# Side-chain replacements in a minibinder against a phosphonate utilization associated transcriptional regulator

The target is the phosphonate utilization associated transcriptional regulator of *Martelella mediterranea*.

Target sequence: MSGRGRFSRPALSETIEALTDIAIRHRDASQSQRLGDVFELNDRFHDTLYRAAGNRQLAKAIPHYTFATQPIRTRAFASRDIRKLAIDEHFEMINALTVGDTDRLSEIIARHIRRPKDFYLRANRITGLATPE

Starting binder sequence: SSESLFDSTLTKAQEKEILKEAKEIRKAAKKLKDKKAAKKIEGKLDKIEKIVKNNPDIGGKLALEILHLMEEIILEAVEADSQ

Backbone model:
């Protein structure tokens, strides 16, 4: 047992059910191009995940920070490809949580939450370069 | 022109919310059993607060830095023992 990010056993099943429902609804909203719902459901997914994984008071504060920086996230989620990656990663997180692979869960979370910043940096660099390839 | 991508600035209301939430995150971090994680989170909150307090406009680059610091806080919180 790795000892990091330990999850309570009775709450884990309920958490997985909630995350799965949210992930399915998020995918449906993305495929229907209902971007307001995509943002709301993405935030709900992460709130539910973080409440299960960490300190509950810290988890409550984190969604407000992402709201305050949302303009960068909004630009990224306008991309269909970025949304598809986010959908896949939500289900990867659920799988990692289900099997208790906390190291994999952390790696997926890091890749997932860094993507809007990485998109902004790449778009800005591509705009400043002479020729994209 | 393409230079205008991501030029939005945070509103004053958003800046106030960031400072308010930083106080709440700091309170929660002090209750963590993992003192190393708590110290790392507090250091990143210090940086976020400096960005907000020292800059009259928070545009895309500074908002990106706040987002990066938030990413790191999330990862520390996920790894922190909450038992």
């Amino acid at each position: 047992m790795s000892g990091r990010g330990r999850f309570s056993r009775p709450a884990l099943s309920e958490t997985i059910e909630a995350l799965t429902d949210i992930a399915i609804r998020h995918r449906d909203a993305s495929q229907s191009q209902r971007l307001g719902d995509v943002f709301e459901l993405n935030d709900r997914f992460h709130d539910t995940l973080y409440r299960a994984a960490g300190n509950r008071q810290l988890a409550k504060a984190i969604p407000h920070y992402t709201f305050a920086t949302q303009p960068i996230r909004t630009r990224a989620f306008a991309s269909r490809d970025i949304r598809k990656l986010a959908i896949d990663e939500h289900f990867e997180m659920i799988n990692a949580l289900t099997v208790g692979d906390t190291d994999r869960l952390s790696e997926i979370i890091a890749r997932h939450i860094r993507r809007p910043k990485d998109f902004y940096l790449r778009a800005n660099r591509i705009t400043g370069l002479a020729t994209p390839e | 022109s393409s230079e205008s991508l991501f030029d939005s600035t945070l509103t004053k209301a958003q800046e106030k919310e960031i400072l308010k939430e930083a106080k709440e995150i700091r309170k929660a971090a002090k209750k963590l059993k993992d003192k190393k994680a708590a110290k790392k989170i507090e250091g990143k909150l210090d940086k976020i607060e400096k960005i907000v307090k020292n800059n009259p406009d928070i545009g895309g680059k500074l908002a990106l830095e706040i987002l990066h610091l938030m990413e790191e806080i999330i990862l520390e919180a996920v790894e922190a023992d909450s038992q």

All structures and binding effects described here come from calculation, not from experiment.

## L62D/L67K

The double replacement L62D/L67K is predicted to improve binding over the starting design. In binder helix 4, Lys67 keeps the leucine's contacts with target Ile72 and Lys117, adds Thr69 and hydrogen bonds to the Ile113 backbone. Position 62 has no stable target contact before or after. The binder also shifts, and neither replacement can be credited alone. This mutant becomes the baseline.

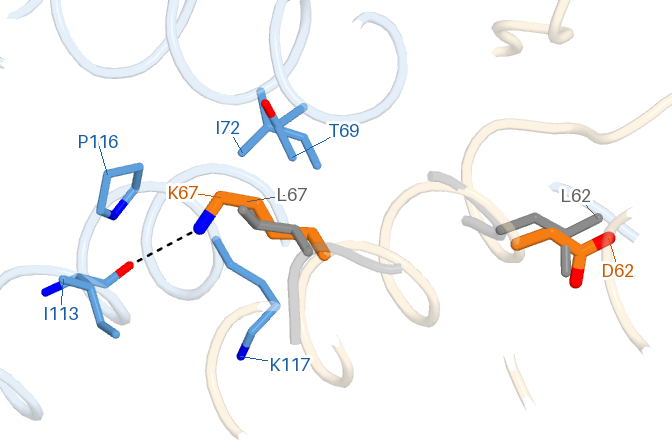
L62D/L67K near target Thr69, Ile72, Ile113 and Lys117, with old side chains gray, new ones orange and target residues blue. Dashes in these pictures mark polar contacts in a single prediction; the text follows the consensus of the predictions, so the two can differ.

## F6K

Computed binding drops sharply with F6K. In the baseline, Phe6 of helix 1 rests against target Asn124 and makes a backbone hydrogen bond to Tyr120. The mutant cannot be placed reliably on the target, suggesting that a flexible, charged chain is a poor substitute for the ring.

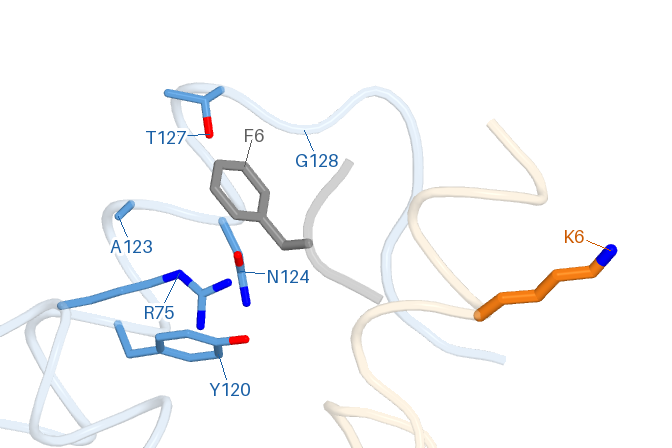
F6K overlaid on the baseline pose, with target Arg75, Tyr120 and Asn124.

## K61L

K61L is disfavored by the calculation. Binder Lys61 only grazes target Pro132 and Glu133, whereas leucine reaches Ile72, Lys117 and Leu121. The binder moves, gaining some contacts but losing others, including the backbone hydrogen bond from its Phe6 to target Tyr120. The rearrangement may cost more than the new packing returns.

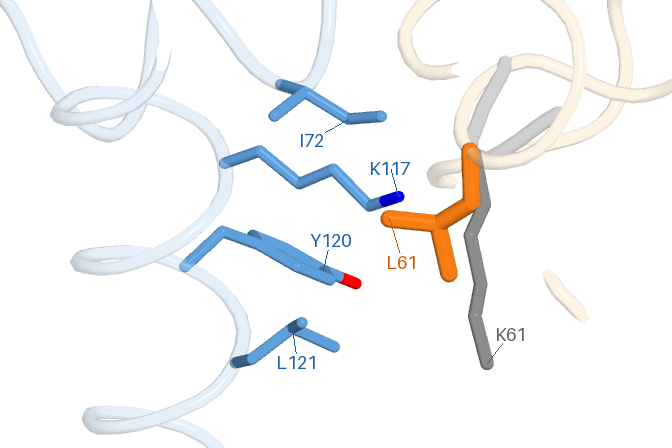
K61L with the old binder overlaid on the new pose, beside target Ile72, Lys117 and Leu121.

## L64T

The L64T mutant is predicted to bind far worse. Binder Leu64 lies among target Ile72, Tyr120 and Leu121, and with threonine no dependable binding mode emerges. The shorter, more polar side chain probably cannot cover this hydrophobic patch.

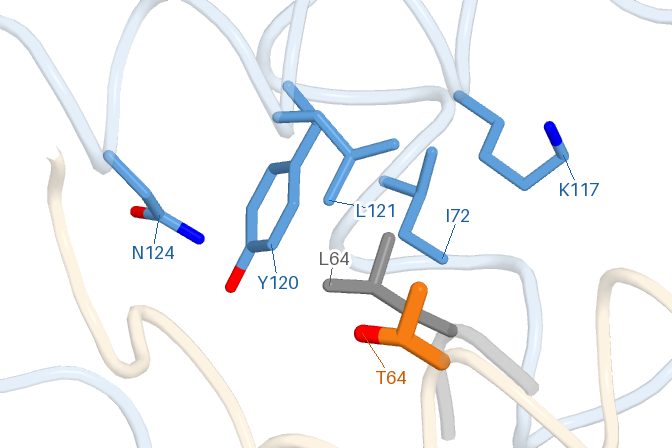
L64T overlaid on the baseline pose, with target Ile72, Tyr120 and Leu121.

## E21F

Computed binding goes up with E21F. Glu21 in binder helix 2 touches target Pro63, while phenylalanine, in a shifted pose, lies against Ala61 and Tyr65. An aromatic ring plausibly suits that largely nonpolar surface better than a carboxylate. Binder Leu5 and Ala13 also gain contacts, though Lys67 loses its hydrogen bond. E21F joins the baseline.

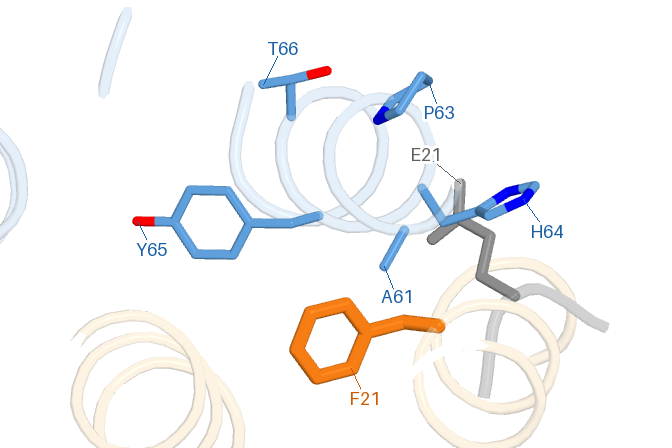
E21F with target Ala61, Pro63 and Tyr65.

## A13E

A13E leaves computed binding about the same and is not retained. Alanine and glutamate at this helix 2 position both touch target Phe67, so the added length and charge appear to bring nothing.

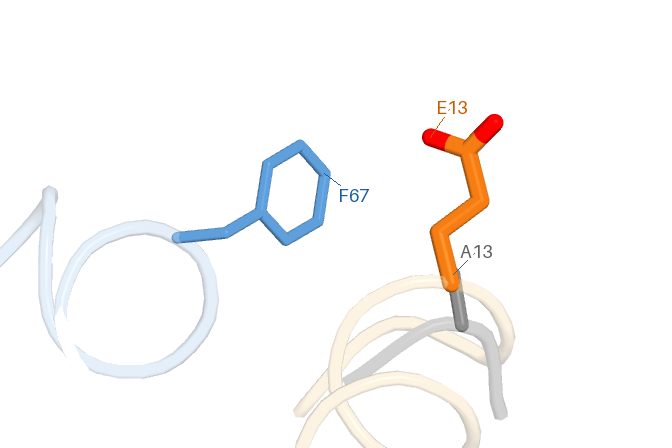
A13E beside target Phe67.

## E24W

The calculation is indifferent to E24W, and the baseline stands. Tryptophan keeps the glutamate's contacts with target Lys60 and Ala61 and adds Gln57, while minor contacts are exchanged elsewhere. This partly polar surface may offer a large ring little burial.

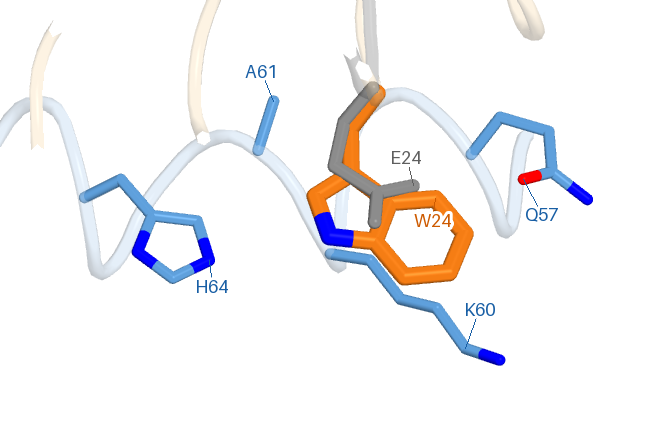
E24W with target Gln57, Lys60 and Ala61.

## I25K

I25K is predicted to impair binding severely. Binder Ile25 sits against target Ala61, one helical turn from the binder's Phe21, and the lysine mutant has no trustworthy placement. A likely cause is the cost of bringing a charge into a nonpolar contact.

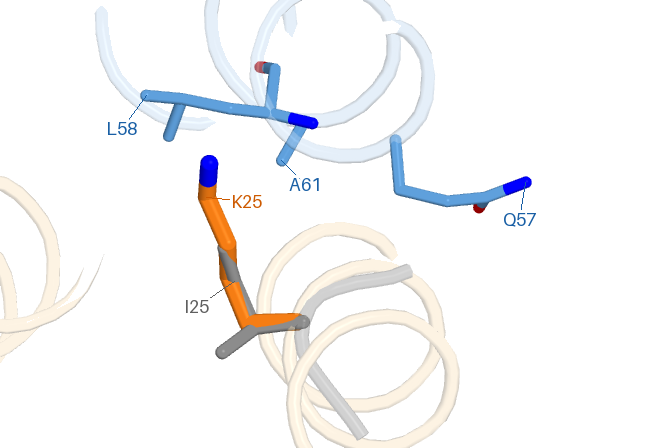
I25K overlaid on the baseline pose, with target Gln57, Leu58 and Ala61.

## L64F

Computed binding goes down with L64F. In the current baseline, binder Leu64 contacts target Tyr120; phenylalanine adds Lys117 and Leu121, and binder Glu71 gains a hydrogen bond to target Tyr65. These gains do not explain the decline. Taken with L64T, the result suggests that the site prefers the size and shape of leucine.

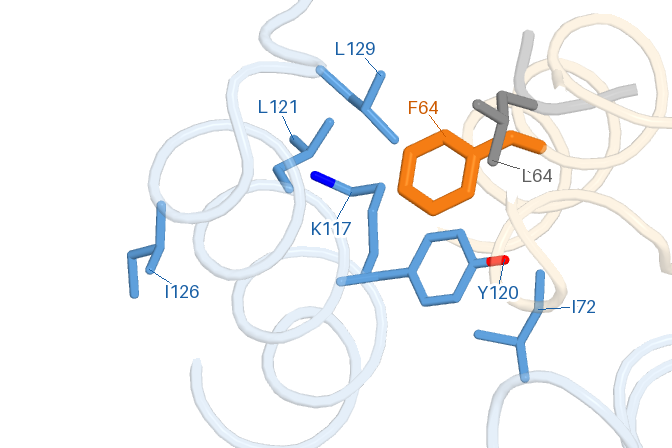
L64F with target Lys117, Tyr120 and Leu121.

## E71V

E71V is strongly disfavored by the calculation. Glu71 in binder helix 4 forms a salt bridge with target Lys117 and also touches Tyr65 and Ile113. Valine still meets Tyr65 and Lys117 but gives up Ile113 and the salt bridge. Losing the charge pair is probably the main penalty.

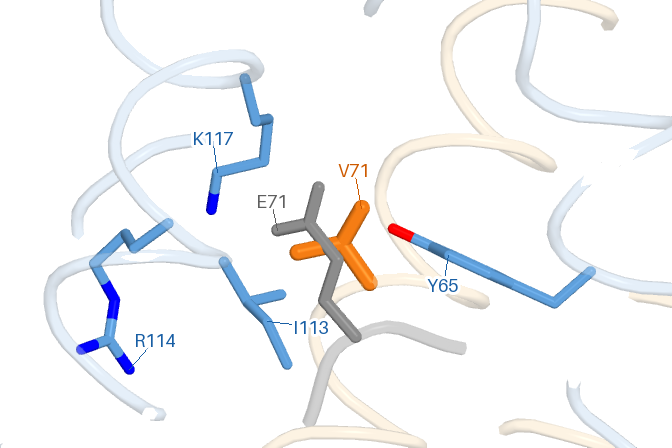
E71V with target Tyr65, Ile113 and Lys117.

## K67L

K67L, which restores the starting residue, is predicted to bind far better. Binder Lys67 now contacts only target Thr69 and Ile72; leucine keeps both and adds Lys117. It likely fits Ile72 better while removing a positive charge near Lys117. The earlier gain from L62D/L67K may therefore have come from Asp62, or from a lysine hydrogen bond that disappeared with E21F. Leu67 is carried forward.

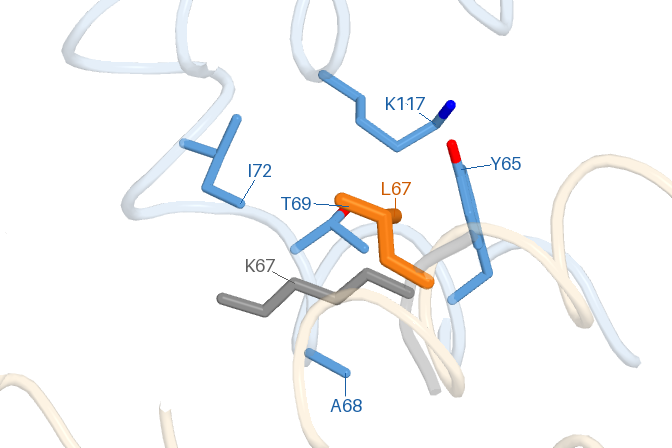
K67L with target Thr69, Ile72 and Lys117.

## A13S/L75D

Computed binding falls steeply with A13S/L75D. Binder Ser13 preserves the contact with target Phe67. Binder Leu75 spans target Ile109, Ala110, Ile113 and Arg114, but aspartate retains only Ala110, and the salt bridge from binder Glu72 to target Arg114 breaks. Lost hydrophobic packing at position 75 is the likelier cause, although neither replacement is tested alone.

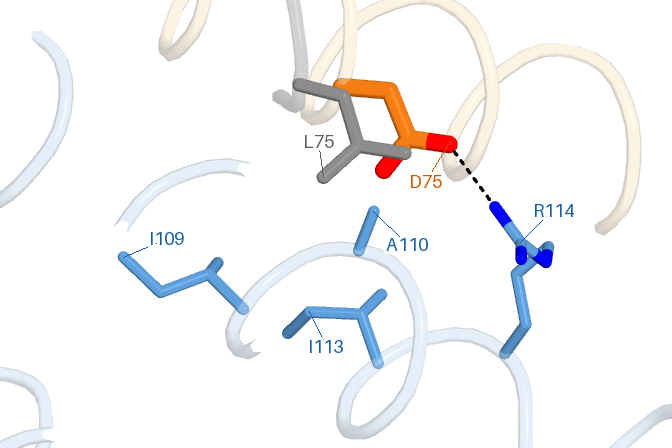
L75D with target Ile109, Ala110, Ile113 and Arg114.

## A13F/E17Y

The A13F/E17Y mutant is predicted to bind much worse. Binder Phe13 still meets target Phe67. Binder Tyr17 keeps contact with target His64 and Phe67 and adds Ala68, but lacks the glutamate's hydrogen bond to His64, and binder Ile18 leaves Ala68. The missing bond or crowding by the rings could be responsible; the two replacements cannot be separated.

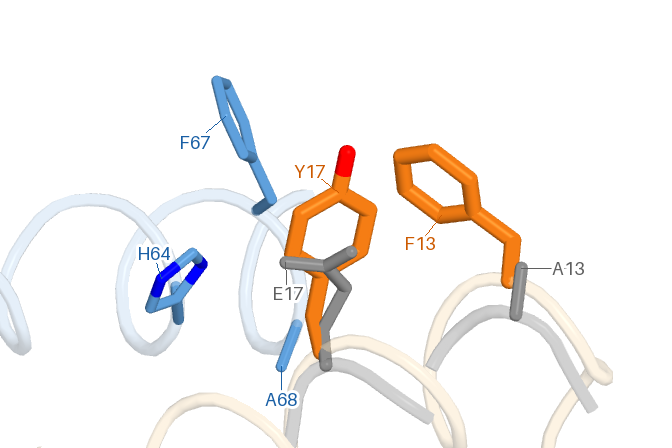
A13F/E17Y with target His64, Phe67 and Ala68.

## K20G/E72Q

K20G/E72Q is predicted to impair binding. Binder Lys20 lies along target His64, which glycine scarcely reaches, and glycine also tends to destabilize helices. At binder position 72, neutral glutamine forfeits the salt bridge to target Arg114 and finds no lasting partner. Either loss could account for the result.

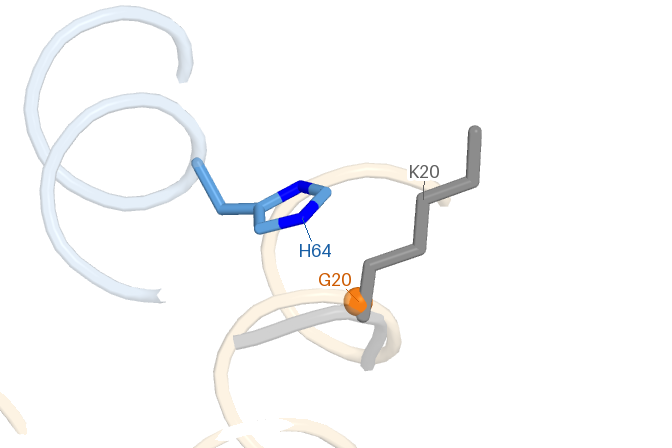
K20G beside target His64.

## A13N

Computed binding is essentially unchanged by A13N, which is not adopted. Asparagine touches target Phe67 as alanine does, and binder Asp81 loses a hydrogen bond to target Asn55 without evident net cost. As with A13E, position 13 accommodates a polar side chain.

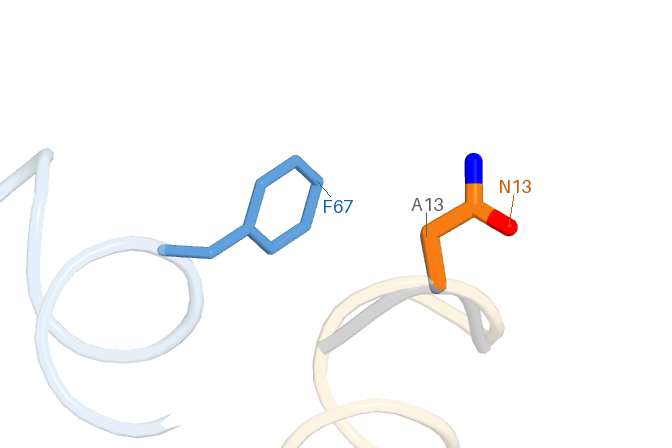
A13N beside target Phe67.

## S82N

S82N is neutral in the calculation, so serine stays. Ser82, in the binder's terminal loop, only brushes target Arg4, whereas asparagine hydrogen bonds to Ser106. Such a bond near a chain end may do little more than replace one to water.

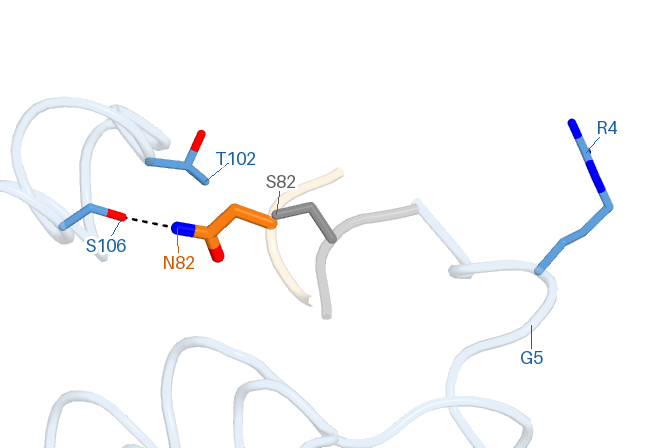
S82N with target Arg4 and Ser106.

## I74F

I74F causes a large drop in computed binding. Ile74 in binder helix 4 nestles among target Leu58, Ile62 and Tyr65. Phenylalanine keeps the first two and reaches Tyr50 and Ile113, but leaves Tyr65, while binder Gln14 loses its packing against target Ala68. The ring may be too bulky for this hydrophobic site despite touching more of it.

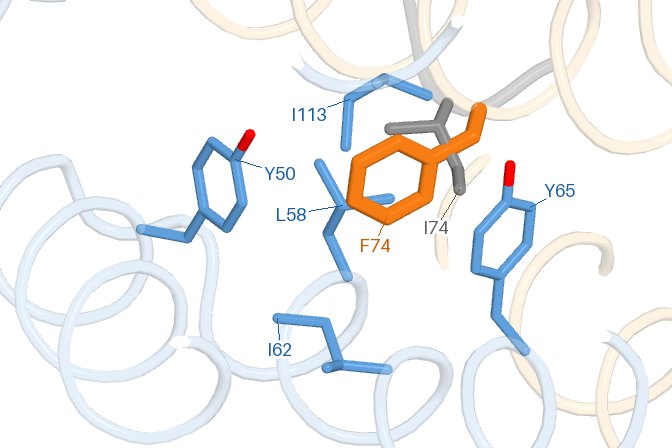
I74F with target Tyr50, Leu58, Ile62, Tyr65 and Ile113.

## K27H

The K27H mutant is predicted to bind about as well as the baseline and is set aside. Lys27 in binder helix 2 touches target Gln57, while histidine makes no persistent contact, implying that this interaction contributes little.

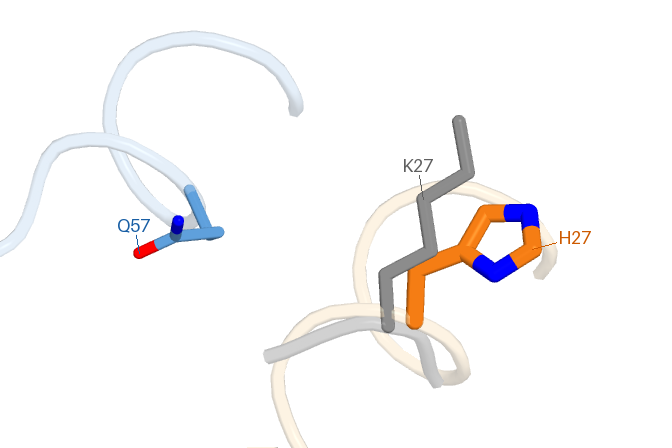
K27H beside target Gln57.

## K31A

K31A makes no appreciable difference to computed binding and is not kept. Shortening binder Lys31 to alanine removes its contact with target Gln57, which also appears dispensable.

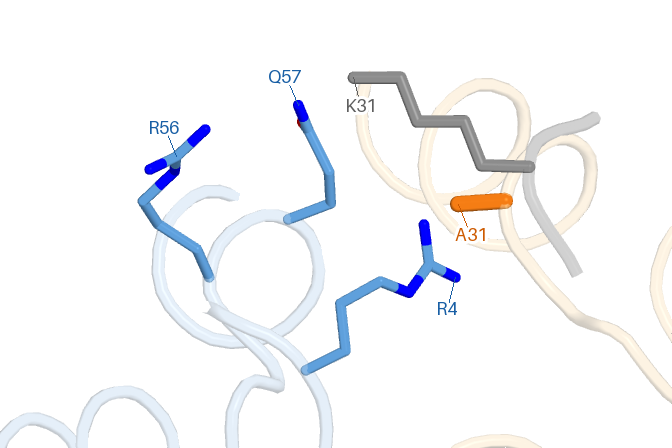
K31A with target Arg4, Arg56 and Gln57.

## The best design and what the predictions favor

The best design is E21F/L62D, with position 67 back at its original leucine. It is predicted to bind far better than the starting design, and its interface is modelled with confidence.

Final binder sequence: SSESLFDSTLTKAQEKEILKFAKEIRKAAKKLKDKKAAKKIEGKLDKIEKIVKNNPDIGGKDALEILHLMEEIILEAVEADSQ

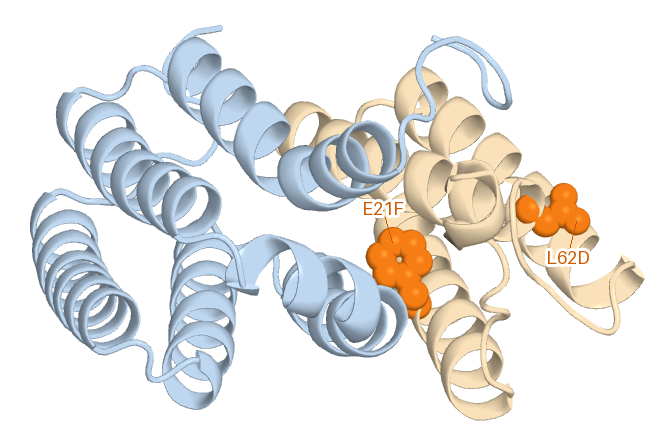
The whole final complex, with the target pale blue, the binder pale orange and the E21F/L62D side chains as orange spheres.

The predictions favor a binder whose helix 4 presents medium-sized aliphatic side chains: Leu64 against target Tyr120 and Leu121, Leu67 against Thr69, Ile72 and Lys117, and Ile74 against Leu58, Ile62 and Tyr65. Binder Leu75, covering target Ile109, Ala110 and Ile113, probably belongs to this set. Alongside them, acidic residues suit the target's basic side chains, with binder Glu71 paired to Lys117 and Glu72 to Arg114. The evidence for positions 72 and 75 comes only from double mutants.

On binder helix 2, the calculation favors aromatic Phe21 against target Ala61 and Tyr65, with nonpolar Ile25 beside it; the hydrogen bond from binder Glu17 to target His64 may also help. On helix 1, it favors keeping Phe6 near target Tyr120. Binder Asp62 is retained, but its own contribution is unresolved. Binder positions 13, 24, 27, 31 and 82 tolerate the single replacements tried without gaining from them.

The predictions argue against lysine at binder positions 6, 25 and, once Phe21 is present, 67. They also disfavor leucine at 61, threonine at 64, removal of the acid at 71, and phenylalanine at 64 or 74. At those last two sites, touching more of the target does not raise computed binding, and a well-fitting aliphatic side chain is preferred.